Side-chain choices for a minibinder against a fungal Bet v1-like protein

An acidic protein surface is a difficult thing to bind. Its carboxylates are well solvated, and a partner that covers them must make up for the water it displaces. The site considered here, on a Bet v1-like protein from Dikarya, spans a helix and nearby loops where acidic residues mix with lysines and a few nonpolar groups.

Target sequence: MSSKPFSFIGEVVESAVIKAPLSFVWHFIKLQEFDKFWSAISKAEHVKGTSEETDIVRWTFKDGNVIEVKQDEHSNLEHFITFSVINAEPELSYSSVVNTIRLWPVTSGEFANTTFIRWSTRFSSDADLGVIEDAKYKRQDALKDLSKAAEKMLAEERK

Starting minibinder, 63 residues long: GLEEQLQAVVDRWQAEYDTYKRLSKEDPGNAAEYKREYKMAYLVLNAAIYALERAIEDRKARQ

The two are predicted to dock like this:
Amino acid sequence: MSSKPFSFIGEVVESAVIKAPLSFVWHFIKLQEFDKFWSAISKAEHVKGTSEETDIVRWTFKDGNVIEVKQDEHSNLEHFITFSVINAEPELSYSSVVNTIRLWPVTSGEFANTTFIRWSTRFSSDADLGVIEDAKYKRQDALKDLSKAAEKMLAEERK
Amino acid sequence: GLEEQLQAVVDRWQAEYDTYKRLSKEDPGNAAEYKREYKMAYLVLNAAIYALERAIEDRKARQ
């Protein structure tokens, strides 16, 4: 056992309120559309498969990293996806990582007709603190990018 | 705090990288194995450096 206290912290949870209706945000939450909002991704493309629900998507990042993501669960009714990284170049330093993104409509109050988004990333226990914290900041950046994209689409719709 | 922990992580992986880089030169018969090790160490090191830089930026933004 390491000299540090025992911890179950291998999960990053980031959330935001996005000032756009849920459908405008949900538009971007398809693995092959991540390059339409997330500025770190240069290209998202299907790897050949049998259906969108079981297809693997390759994300090429601007820094040269390439990962392949597989959609594990998807609900248009409940507005969530769960996806795993199944390939990476360079190779991941940890055994596994699973992501869940879920949206809720904010239905009343000052922020009615906006979207609450939660993005969780769960790592295998061999992920280093630096890797986990790096992922946290990258999720924060991605959510800022998503907010900008959804708000831009909303602004264009209202013209 | 988090910055001290991240600095320790950076120092650890820098040392790991340096060790395997040196071994790849001192023991060329096993250079391919050492190269895999310091390439992996480099990836983890870069992630830790990025996280440390962002943690420092966050602190300065709140001052």

The binder meets the site with two helices. All structures here are predicted, and every binding outcome is computed from their interfaces rather than measured. Each mutant is made from, and compared with, the current lead, which at first is the starting design.

Mutant 1. Consider Y50E, in the binder's second helix, where Tyr50 rests against target Asp134 and Lys138 and hydrogen-bonds to Asp141. Predicted affinity falls sharply. No reliable bound arrangement emerges, probably because glutamate gives up the aromatic surface and brings a negative charge close to two aspartates.

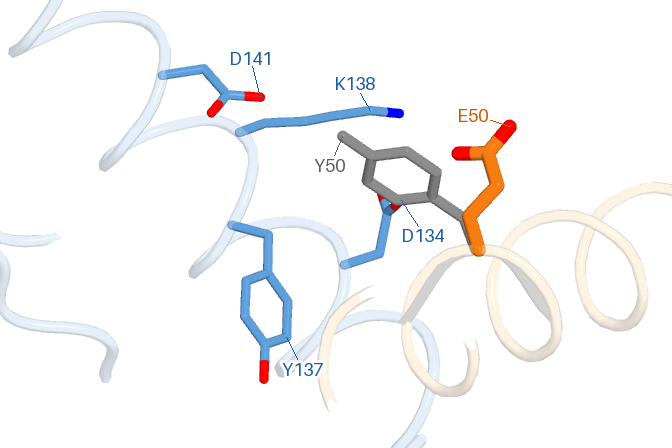
Y50E laid onto the earlier design's pose, with the old side chain gray, the new one orange, and target Asp134, Tyr137, Lys138 and Asp141 blue. Throughout, dashed lines are the polar contacts of just the one model drawn; a bond that most other predictions lack is treated as absent in the text.

Mutant 2. R54Q replaces an arginine one turn farther along, which lies against target Tyr137 and forms a salt bridge with Asp141. The calculations indicate that this strongly disfavors complex formation. The mutant cannot be placed with confidence. Glutamine is polar but neutral, which suggests that positive charge matters here.

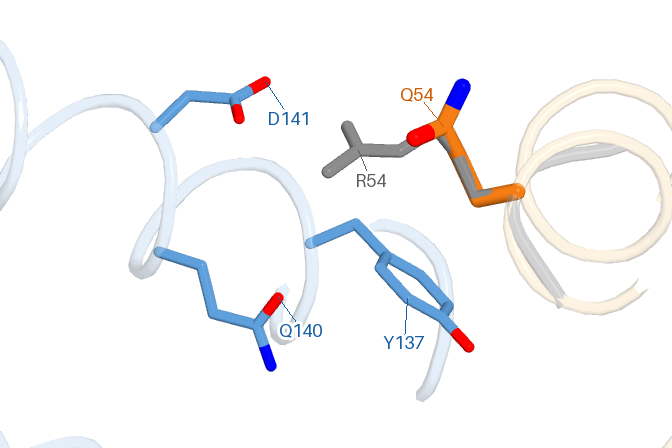
R54Q laid onto the earlier pose, beside target Tyr137, Gln140 and Asp141.

Mutant 3. Binder Ala47, also in the second helix, touches target Val131 and Asp134. If A47K is made, the binder is predicted to bind better, and this mutant becomes the current lead. Lysine keeps both contacts and adds a salt bridge to Asp134. That pairing plausibly outweighs its closeness to the target's positive Lys138 and the loss of contact between binder Val44 and target Asp128.

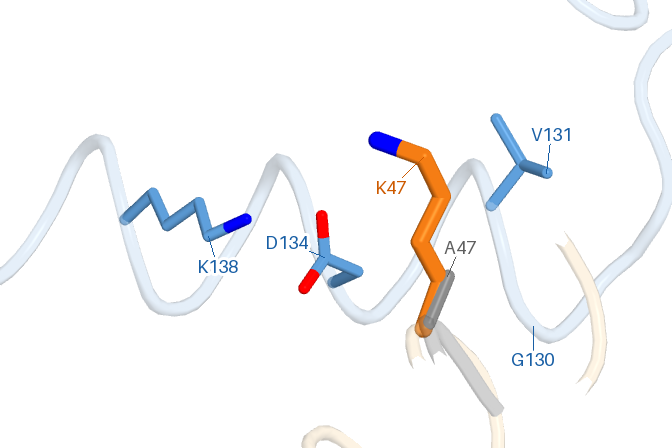
A47K with target Gly130, Val131, Asp134 and Lys138.

Mutant 4. Consider R54L. In the current lead, Arg54 still meets target Tyr137 and Asp141, with the like charge of Lys144 nearby. Modelled affinity is greatly lowered, and the binder's placement becomes uncertain. Leucine could in principle cover a tyrosine ring, but like glutamine it offers no charge to complement Asp141.

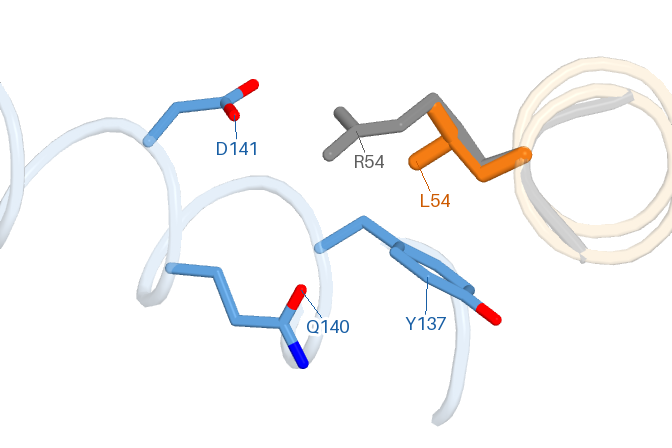
R54L superimposed on the earlier pose, near target Tyr137, Gln140 and Asp141.

Mutant 5. L2S and R12Q alter the first helix, where Leu2 leans on target Glu133 and Arg12 only grazes Asp128. Together they are computed to disfavor the complex heavily. There is no dependable structure to inspect. Lost packing at position 2 or lost charge at position 12 could be responsible, and this pair cannot separate them.

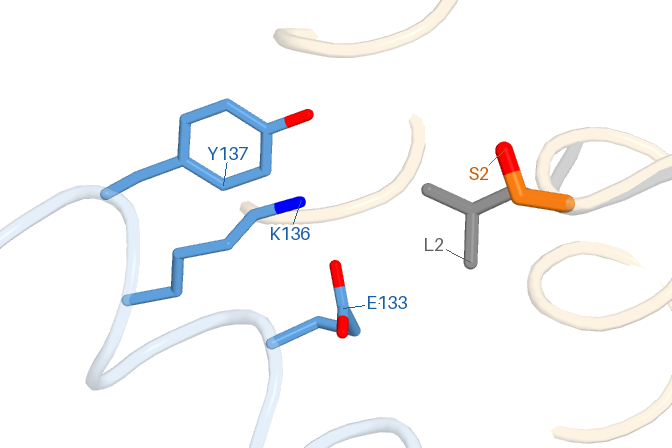
L2S laid onto the earlier pose, with target Glu133, Lys136 and Tyr137.

Mutant 6. Binder Asp58, late in the second helix, hydrogen-bonds to target Tyr137. With D58L, the binder is expected to bind worse. Leucine packs against that tyrosine, as binder Ala51 now does too, but nonpolar contact apparently does not repay the lost hydrogen bond.

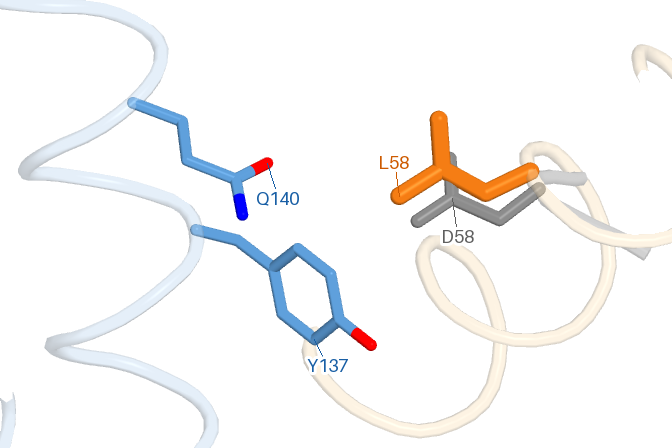
D58L beside target Tyr137 and Gln140.

Mutant 7. Consider R54K with D58L, changing the binder residues that pair with target Asp141 and hydrogen-bond to Tyr137, respectively. Relative to the current lead, predicted affinity is lowered. Both new side chains touch Tyr137, but the salt bridge and hydrogen bond are gone, as is binder Val9's contact with target Leu129. D58L is unfavorable alone, so lysine's share is unclear. The setback is smaller than with glutamine or leucine at position 54, hinting that positive charge helps even without a direct bridge.

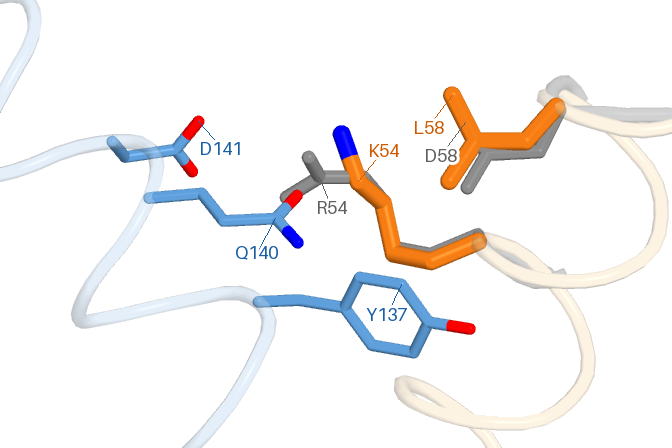
R54K and D58L with target Tyr137, Gln140 and Asp141.

Mutant 8. L6W replaces a first-helix leucine that sits against target Leu129 and Glu133. The calculations indicate that complex formation is strongly disfavored. They yield no trustworthy binding geometry, perhaps because the indole is too large for the space that leucine fills.

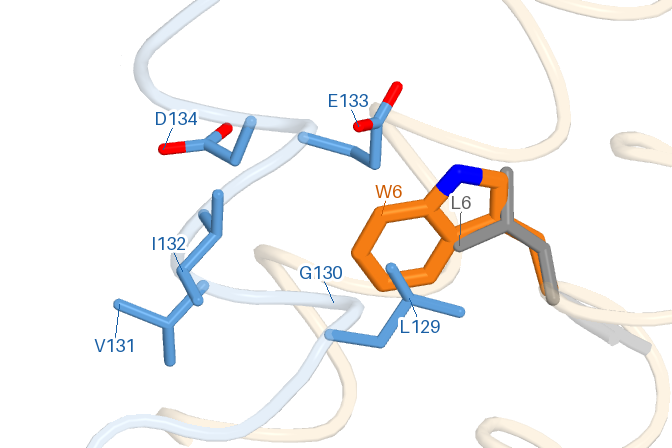
L6W superimposed on the earlier pose, with target residues Leu129 through Asp134.

Mutant 9. Binder Lys47 contacts target Val131 and pairs with Asp134, while binder Ala51 touches target Glu133. If K47R and A51V are both made, predicted binding is far worse. The binder has no well-defined position on the target. Arginine preserves the charge, so crowding by the branched valine is a reasonable suspicion, but either substitution could contribute.

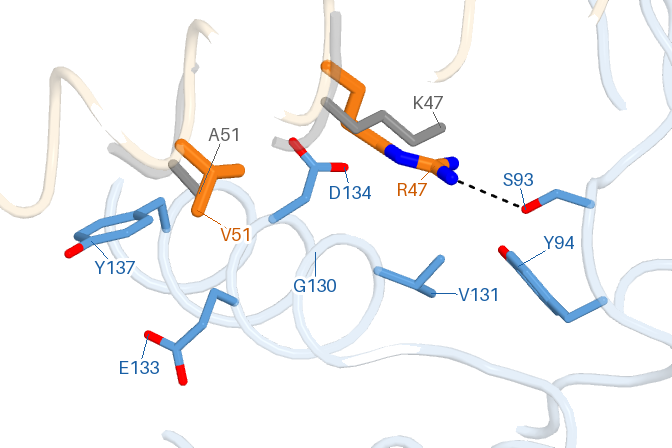
K47R and A51V, with target residues including Val131, Glu133, Asp134 and Tyr137.

Mutant 10. Consider M40R, at a second-helix methionine lying across the target loop residues Glu91, Leu92 and Ser93. Computed affinity is about the same, and the current lead stays. Arginine forms a salt bridge to Glu91 and keeps Leu92 but loses Ser93, while binder Lys39 gains contacts with target Glu89 and Pro90. Binder Val9 and Lys47 lose their packing against target Leu129 and Val131, respectively, so gains and losses may cancel.

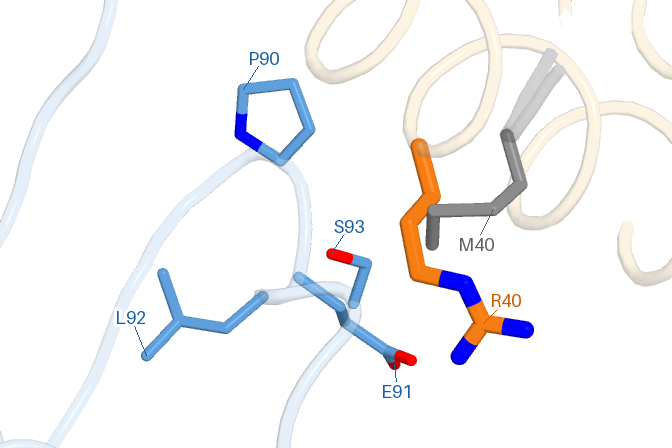
M40R with target Pro90, Glu91, Leu92 and Ser93.

Mutant 11. A51F changes only the binder alanine that touches target Glu133. In the calculations, it greatly disfavors association. No convincing complex forms, and the likely reason is steric: a methyl group fits close against the target helix where a phenyl ring cannot.

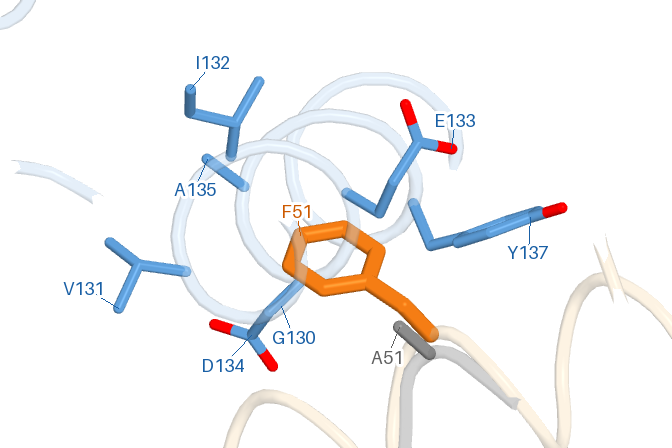
A51F laid onto the earlier pose, with target residues including Gly130, Glu133, Asp134 and Tyr137.

Mutant 12. Binder Trp13, in the first helix, hydrogen-bonds to target Asp128, and binder Ala51 faces target Glu133. If W13R and A51P are made, the binder is expected to bind much worse. Its new contacts cannot be reliably assigned. Proline lacks the backbone amide hydrogen that a helix needs and may distort the second helix, though losing tryptophan could also matter.

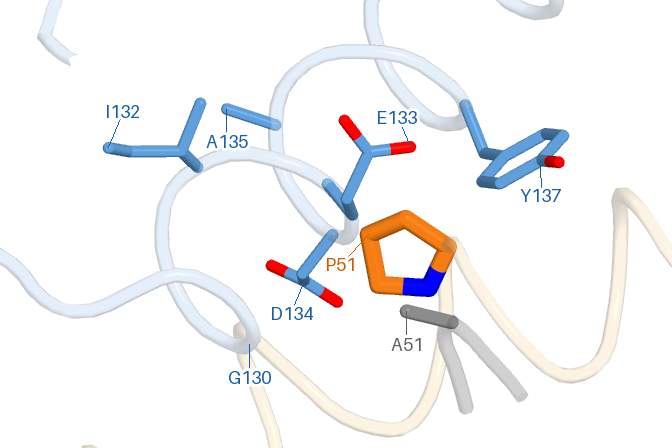
A51P superimposed on the earlier pose, with target residues including Glu133, Asp134 and Tyr137.

Mutant 13. Consider R62Q, near the binder's C terminus, where arginine makes no lasting contact with the target. Predicted affinity is essentially unchanged, and the substitution is not kept. Glutamine makes no persistent contact either, as befits a position outside the interface.

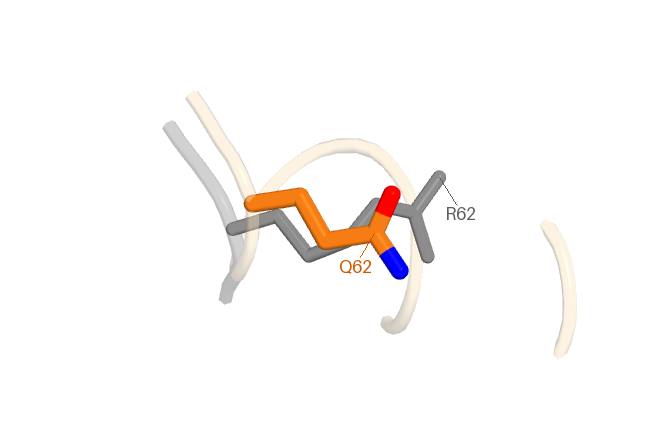
R62Q, with no target residue close enough to be drawn.

Mutant 14. V9A and Y42K replace a first-helix valine touching target Leu129 and a second-helix tyrosine with no regular partner on the target. The calculations indicate that the pair favors complex formation, and both join Lys47 in the current lead. Ala9 only brushes target Asp128, Lys42 makes no sustained contact, and binder Val44 regains its contact with Asp128. These contacts do not readily explain the gain. Added positive charge may suit the acidic site, but neither substitution can be credited alone.

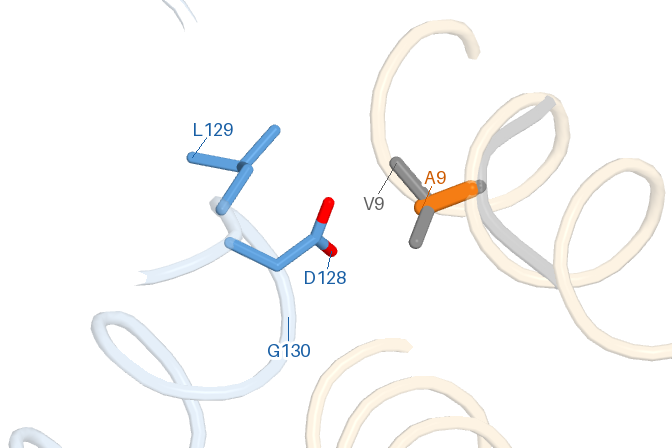
V9A beside target Asp128, Leu129 and Gly130.

Mutant 15. Binder Lys47 touches target Val131 and bridges to Asp134, close to Lys138. If K47A is made, the binder is predicted to bind about equally well, so the current lead keeps lysine. Alanine still touches Asp134. Binder Lys39 gains target Glu89 and Pro90, and binder Leu2 gains target Leu129, while binder Met40, Leu43 and Val44 lose some packing. This redistribution may compensate for the missing bridge, and the earlier benefit of lysine seems to depend on the surrounding sequence.

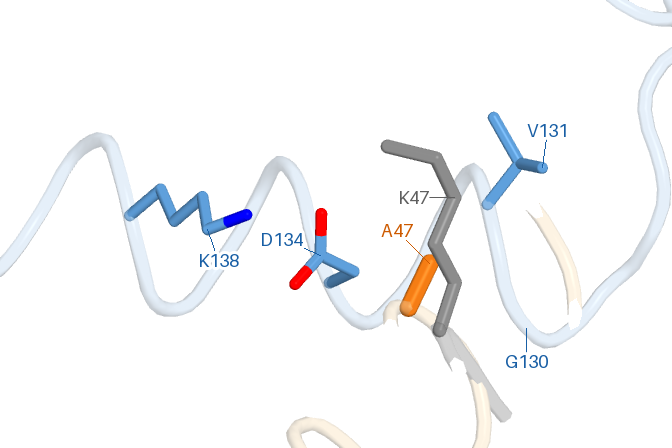
K47A with target Gly130, Val131, Asp134 and Lys138.

Mutant 16. Consider V44A, at the second-helix valine that rests against target Asp128. Predicted affinity is raised, and this mutant becomes the current lead. Ala44 scarcely reaches target Ser93, but binder Trp13 now packs against Ser93, binder Leu2 reaches target Leu129, and binder Lys39 forms a salt bridge with target Glu89. Binder Lys47 loses its Val131 contact and Asp134 bridge, along with its closeness to Lys138. A smaller side chain may let the helices settle more favorably.

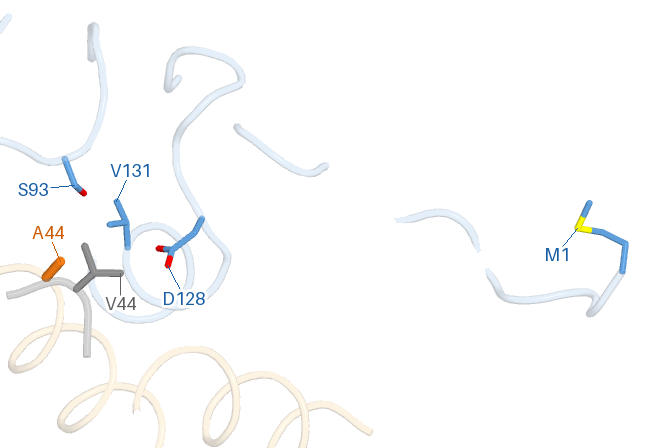
V44A with target Met1, Ser93, Asp128 and Val131.

The best design of the series is mutant 16, which carries V9A, Y42K, V44A and A47K and is predicted, with a confidently modelled interface, to bind far better than the start.

Final sequence: GLEEQLQAAVDRWQAEYDTYKRLSKEDPGNAAEYKREYKMAKLALNKAIYALERAIEDRKARQ

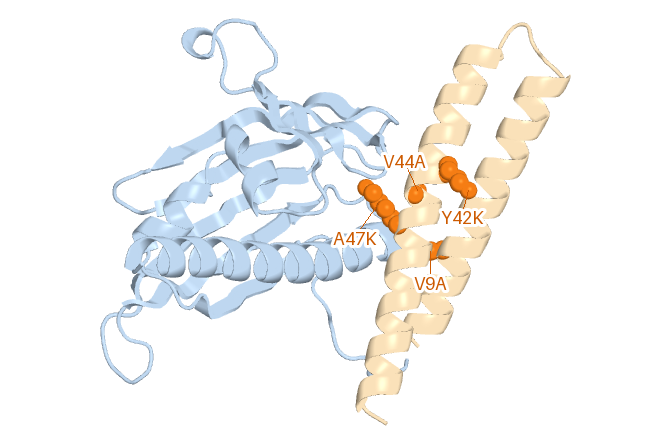
The whole final complex, with the target pale blue, the binder pale orange, and side chains that differ from the start as orange spheres.

The predictions favor a second helix that meets the target helix with specific polar partners: tyrosine at position 50 to hydrogen-bond with target Asp141, arginine at 54 to pair with the same aspartate, and aspartate at 58 to hydrogen-bond with target Tyr137. Alanine is preferred at 44 and 51. Lysine at 47 helps in one background and is about equal to alanine in another, so its salt bridge appears optional. Binder Lys39, Met40 and Leu43 cover the target's Glu89 to Ser93 stretch, and arginine is tolerated at 40.

On the first helix, the favored design keeps Leu2 and Leu6 against target Leu129 and Glu133, with Arg12 and Trp13 engaging target Asp128. Binder Ala9 and Lys42 are supported only as a pair. The predictions argue against an acid at 50, neutral replacements at 54, leucine at 58 and large aromatic rings at 6 or 51, and general helix chemistry also cautions against proline at 51.